# Shaping a Minibinder for a Bacterial ATPase

An arginine stands out on this target, offering both a positive charge and a long side chain to lean against, beside a patch of nonpolar and aromatic residues. It belongs to an ATPase from Pseudomonadota, of which we may be seeing a single domain.

Target: MRAANLPHCDEAGEPDQRSQQTDAARAAKFPARFDSGDLEWLFAQVFLAAYDTRLEGGADEPVYLPGAPNRILYTRDYFRSALHEVAHWCVAGAERRTREDYGYWYAPDGRDAAQQANFLHVEVAPQALELLFCAACGHDFRVSLDNLSGDAGEDGPFARAVHQEALRRLAMAADQRWVRWMRALSARYRDGAAVTPDCLQAVHSFG

Starting minibinder, 80 residues: MSEYALVLFEIQLDELAEVDEEIAKKQKELKKIIKKLKEDPENKDKYLEQFENVLESSEKIPQDFIDKIVERLKEIIEAS

That arginine is the target's Arg180, and it forms salt bridges with the binder's Glu15 and Glu18. Both sit on the binder's first helix, which also lays Tyr4, Leu8, Ile11, Leu16 and Val19 across the largely helical site. All structures and outcomes here are computed, with each effect judged from a predicted interface and none measured. We compare each candidate with the working design, meaning the best so far.

## 1. Y4W and L8K

Q: Should we expect Y4W with L8K to leave binding intact, or change it?

A: Change it, and the prediction is much for the worse. The binder's Tyr4 rests against target Trp41, Ala187 and Arg188, while Leu8 meets target Trp41, Leu42, Gln45 and Ala184. The candidate has no reliable placement. Burying lysine's charge is a plausible cause, but we cannot separate that from tryptophan's bulk.

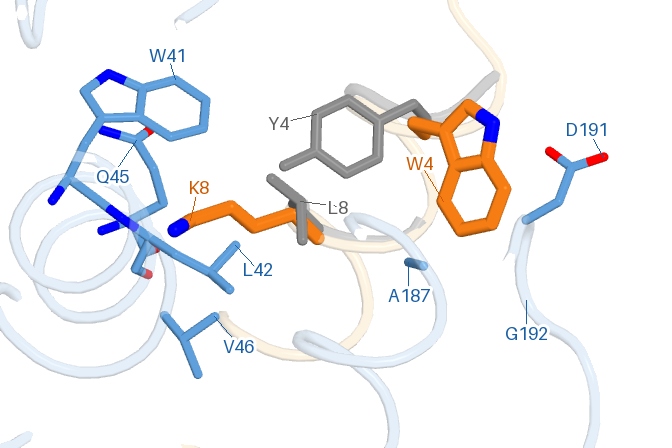
Y4W and L8K overlaid on the earlier pose near target Trp41, Leu42 and Ala187, with old side chains gray, new ones orange and target residues blue. Only one of the repeated predictions is pictured each time, with dashes for its possible hydrogen bonds; a bond that most other predictions lack is treated as absent in the text.

## 2. L16V

Q: Imagine a binder that differs from the working design only by L16V. How would its affinity compare?

A: Its predicted affinity is far lower. The binder's Leu16 covers target Ala49 and Ala50, and with valine no clear binding arrangement emerges. Valine is shorter and less suited to a helix, so it may cover these small residues poorly.

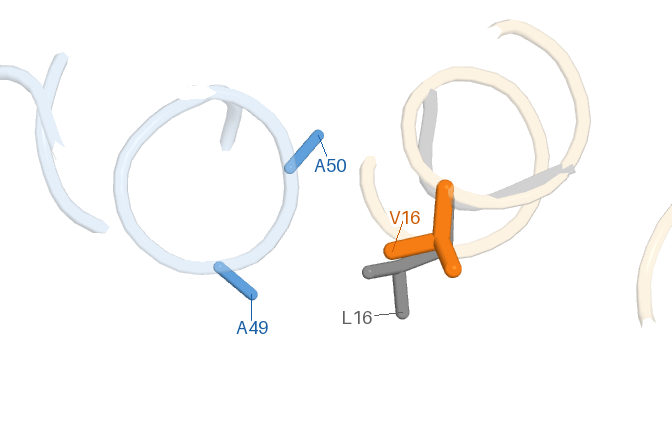
L16V beside target Ala49 and Ala50.

## 3. V19L

Q: Does binding get worse or better with V19L?

A: Much worse, by prediction. The binder's Val19 lies against target Ala50 and Tyr51, whereas the leucine candidate cannot be placed with confidence. Both residues are nonpolar, which suggests a problem of size or shape.

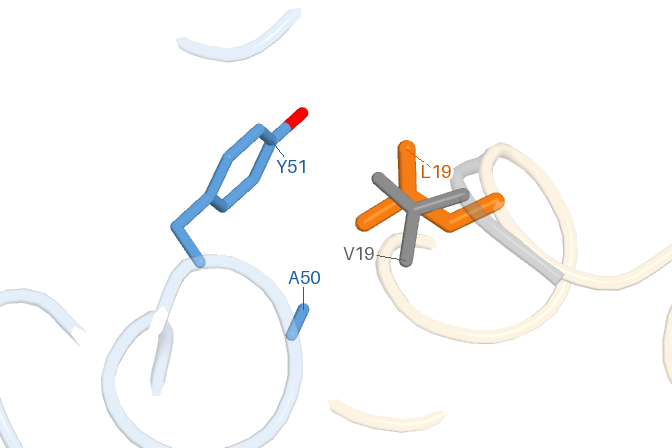
V19L beside target Ala50 and Tyr51.

## 4. I11Q and R72K

Q: Would you classify I11Q with R72K as affinity-enhancing, affinity-reducing or neutral?

A: Strongly affinity-reducing, as modelled. The binder's Ile11 nestles among target Val46, Arg180, Arg183 and Ala184, and its Arg72, on the fourth helix, hydrogen-bonds to target Gln45. With both mutations, the pose is uncertain. Glutamine may be too polar for that niche, or lysine too short for that bond.

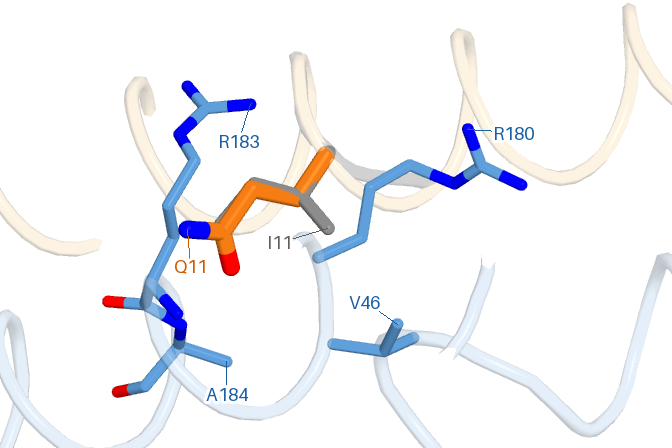
I11Q overlaid on the earlier pose among target Val46, Arg180, Arg183 and Ala184.

## 5. E15Y

Q: Does E15Y make this a better or a worse binder?

A: A far worse one, computationally. The binder's Glu15 touches target Phe47, hydrogen-bonds to Tyr51 and pairs with the charge of Arg180. Tyrosine yields no dependable complex, probably because its large neutral ring cannot replace the salt bridge.

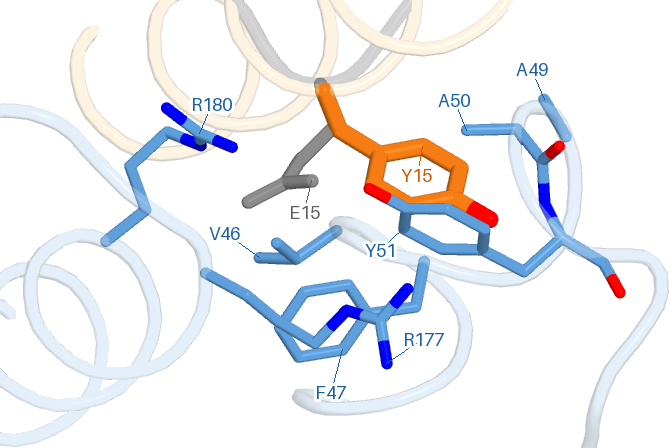
E15Y overlaid on the earlier pose near target Phe47, Tyr51 and Arg180.

## 6. Y4F

Q: Compared with the working design, does the Y4F version bind better?

A: Yes, predicted binding improves, and Y4F joins the working design. The binder's Phe4 keeps tyrosine's contacts with target Trp41, Ala187 and Arg188, so the contacts alone do not explain the gain. Perhaps the ring sits more comfortably here without a polar hydroxyl.

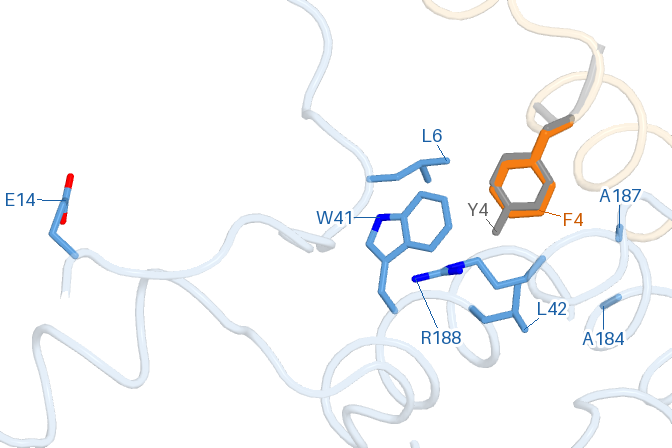
Y4F near target Trp41, Leu42, Ala187 and Arg188.

## 7. L16W

Q: Should we expect L16W to preserve binding, or alter it?

A: Alter it, with a large predicted loss. Where the binder's Leu16 lies over target Ala49 and Ala50, tryptophan leaves us without a trustworthy pose. An alanine surface may offer no hollow for so large a ring.

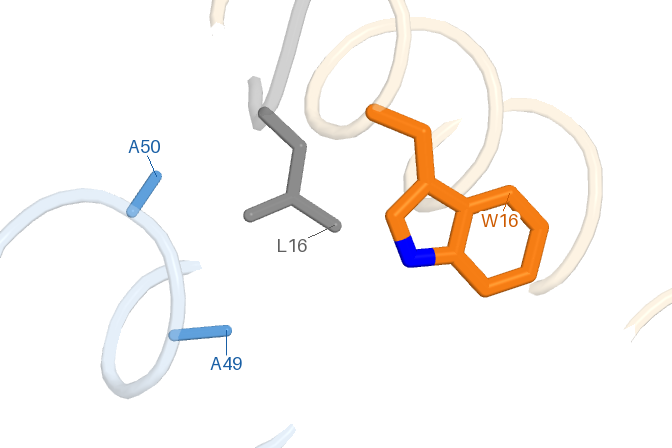
L16W beside target Ala49 and Ala50.

## 8. I11T

Q: Suppose I11T is the only difference from the working design. How would affinity compare?

A: Computed affinity is much lower. The binder's Ile11 fills the space between target Val46, Arg180, Arg183 and Ala184, and the threonine version finds no settled position. Threonine keeps the branching but is smaller and carries a hydroxyl, suggesting that nonpolar bulk matters here.

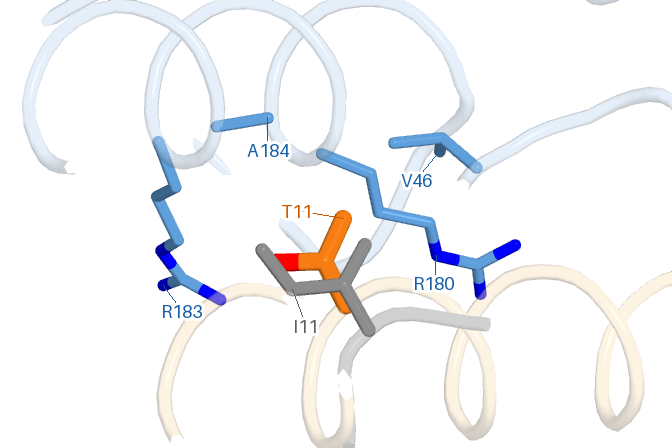
I11T among target Val46, Arg180, Arg183 and Ala184.

## 9. E15A and E18I

Q: Is binding worse or better with E15A and E18I?

A: Far worse, the prediction says. Both binder glutamates pair with target Arg180, and Glu15 also hydrogen-bonds to target Tyr51. Neither new side chain can make such bonds, which may be why no convincing complex appears, although each mutation's share is unknown.

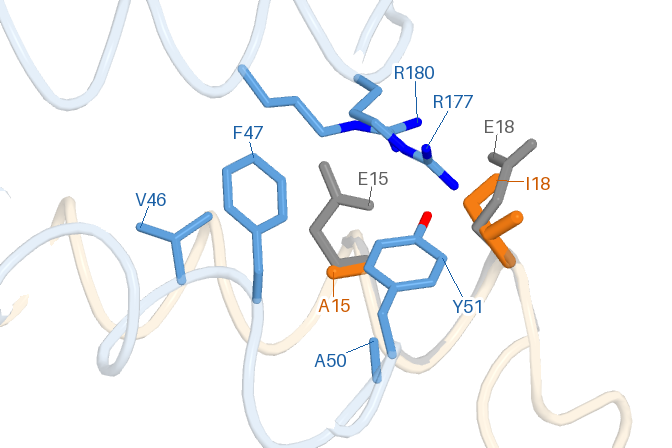
E15A and E18I overlaid on the earlier pose near target Tyr51 and Arg180.

## 10. I11L

Q: Is I11L affinity-enhancing, affinity-reducing or neutral?

A: Affinity-enhancing in the prediction, so we carry it forward with Y4F. The binder's Leu11 meets target Val46, Arg180, Arg183 and Ala184, just as isoleucine does, while its Asp14 loses a salt bridge to target Arg183. These contacts do not account for the gain. Leucine may simply suit the niche, or the helix, better.

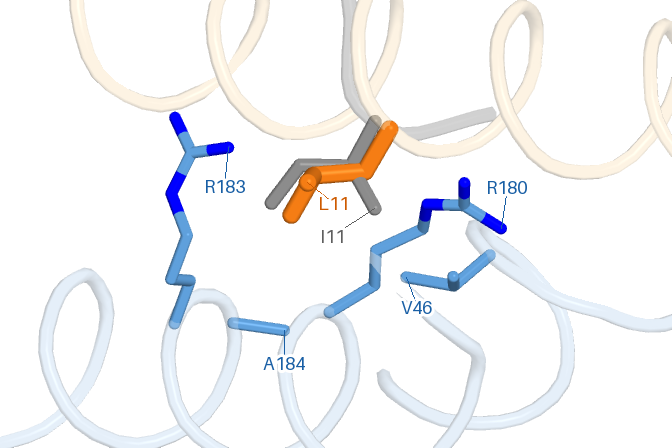
I11L among target Val46, Arg180, Arg183 and Ala184.

## 11. L16Y and E18I

Q: Do L16Y and E18I give us a better or a worse binder?

A: A much worse binder, as modelled. The binder's Tyr16 loses leucine's hold on target Ala49 and Ala50. Its Ile18 gives up the salt bridge and only grazes target Ala50, Tyr51 and Arg180.

The whole binder shifts. Its Val7 now meets target Ala187, its Glu10 pairs with Arg183, and its Gln12 hydrogen-bonds to Gln45. Meanwhile its Leu8 leaves target Ala184, its Leu11 leaves Val46, and its Glu15 loses the hydrogen bond to Tyr51. The new contacts apparently cannot make up for the old.

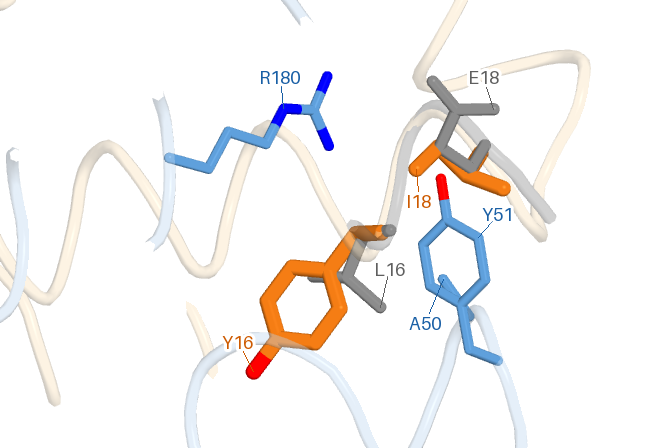
L16Y and E18I near target Ala50, Tyr51 and Arg180, with the old binder overlaid on the new pose.

## 12. R72L

Q: Does R72L improve binding over the working design?

A: No, predicted binding declines sharply, and the pose becomes unreliable. The binder's Arg72 has no consistent target contact in this working design, so contacts do not explain the result. Its earlier bond to target Gln45 hints that a long polar side chain is useful here.

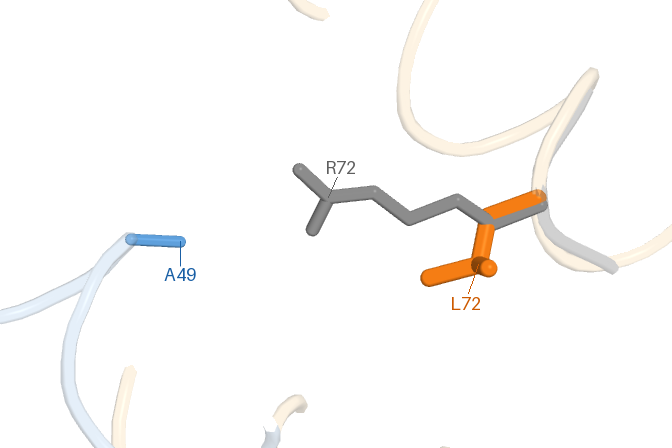
R72L overlaid on the earlier pose near target Ala49.

## 13. E18K and V19A

Q: Will E18K with V19A leave binding intact, or change it?

A: Change it, greatly for the worse by prediction. The binder's Glu18 pairs with target Arg180, and its Val19 touches target Ala50 and Tyr51. The candidate has no well-defined placement. Lysine could repel the arginine and alanine could leave a gap, and either might be responsible.

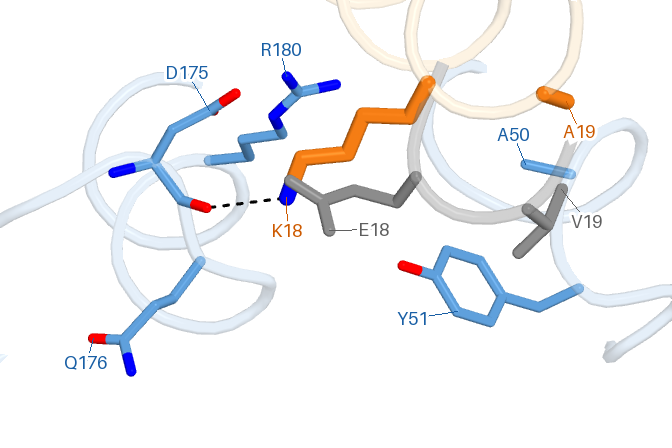
E18K and V19A near target Ala50, Tyr51 and Arg180.

## 14. E15W

Q: Picture the working design with just E15W added. How would its affinity compare?

A: Expected affinity is far lower. Tryptophan has no carboxylate to reproduce the bonds from binder Glu15 to target Tyr51 and Arg180, and no credible pose emerges. Having target Phe47 and Tyr51 nearby does not seem to make this a home for another ring.

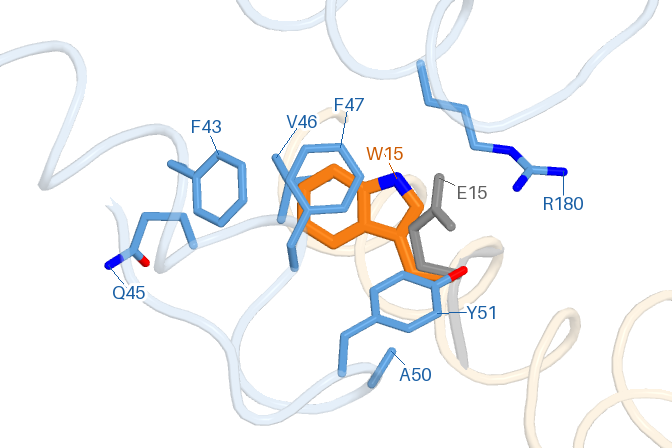
E15W overlaid on the earlier pose near target Phe47, Tyr51 and Arg180.

## 15. E15Y

Q: With Phe4 and Leu11 now in the binder, does E15Y make binding worse or better?

A: Much worse, in this prediction too. The binder's Glu15 still links target Tyr51 and Arg180, and tyrosine again leaves the complex unresolved. Gains elsewhere on the helix apparently do not make the acid dispensable.

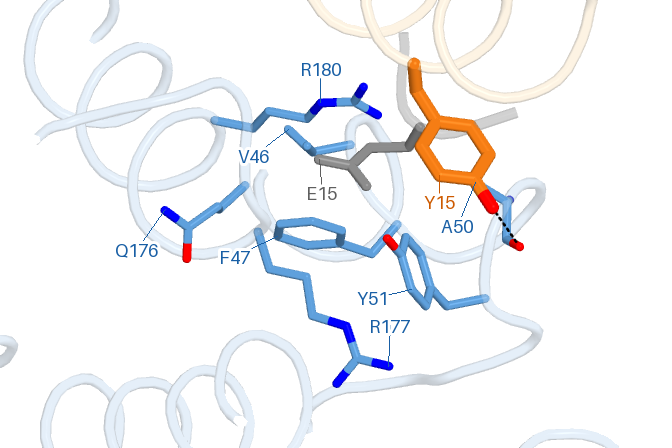
E15Y near target Phe47, Tyr51 and Arg180.

## 16. A5E and Q12M

Q: How would you classify A5E with Q12M: affinity-enhancing, affinity-reducing or neutral?

A: Affinity-enhancing, as computed, and both enter the working design. On the binder's first helix, Gln12 touches target Ala49, while Met12 reaches target Val46 as well. The binder's Ala5 has no stable contact, and Glu5 merely brushes target Trp41. Methionine's wider nonpolar contact is a tempting explanation, but neither mutation is tested alone.

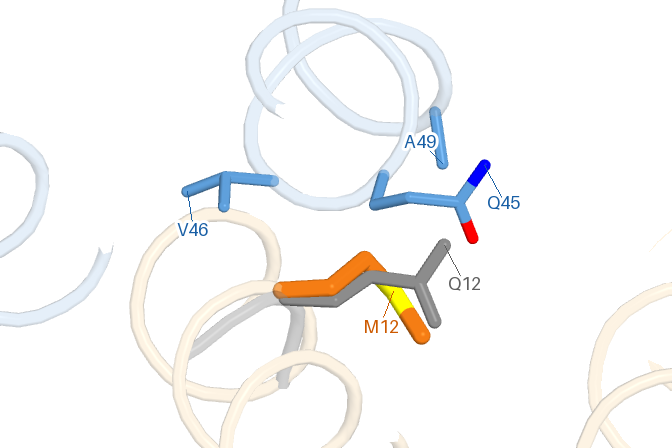
Q12M near target Gln45, Val46 and Ala49.

## 17. L8F and M12R

Q: Is the binder better or worse with L8F and M12R?

A: It is predicted to be far worse. The binder's Leu8 fits among target Trp41, Leu42, Gln45 and Ala184, and its Met12 covers target Val46 and Ala49. The candidate cannot be positioned reliably. Phenylalanine may crowd its neighbors, arginine may bring charge onto a nonpolar patch, or both.

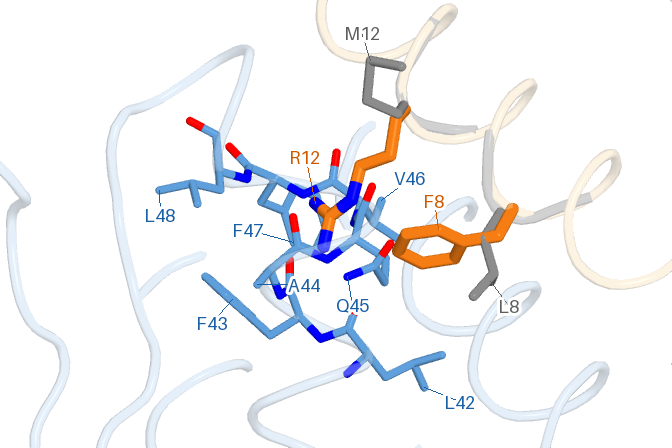
L8F and M12R overlaid on the earlier pose near target Leu42, Gln45 and Val46.

## What the target asks of a binder

The best design is candidate 16, which carries Y4F, A5E, I11L and Q12M. It is predicted to bind far better than the start, and its interface is modelled with confidence.

Final design: MSEFELVLFELMLDELAEVDEEIAKKQKELKKIIKKLKEDPENKDKYLEQFENVLESSEKIPQDFIDKIVERLKEIIEAS

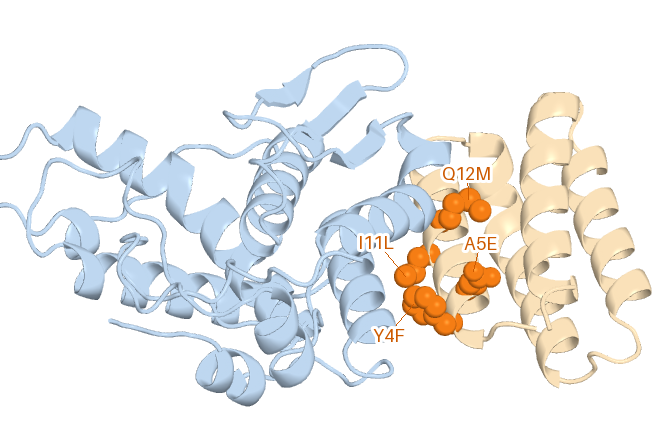
The final complex, with the target pale blue, the binder pale orange and the side chains that differ from the start as orange spheres.

The predictions favor a helix with a closely fitted nonpolar face. Binder Phe4 and Leu8 gather around target Trp41 and Leu42, while binder Leu11 and Met12 meet target Val46. Phenylalanine is preferred to tyrosine at position 4, and leucine to isoleucine at 11; methionine at 12 is supported only together with Glu5. Further along, binder Leu16 and Val19 cover the target from Ala49 to Tyr51, where even conservative mutations fare badly.

They also favor acids at binder positions 15 and 18, facing target Arg180. The evidence is firmest for Glu15, since Glu18 is never changed alone. Binder Arg72 is worth keeping too, and in the final model it hydrogen-bonds to target Gln45.

The predictions argue against aromatic rings at 15 or 16, polar or charged residues in the middle of the nonpolar face, and a change of size at 16 or 19. What this target appears to want is nonpolar side chains of closely matched shape, with negative charge waiting at its arginine.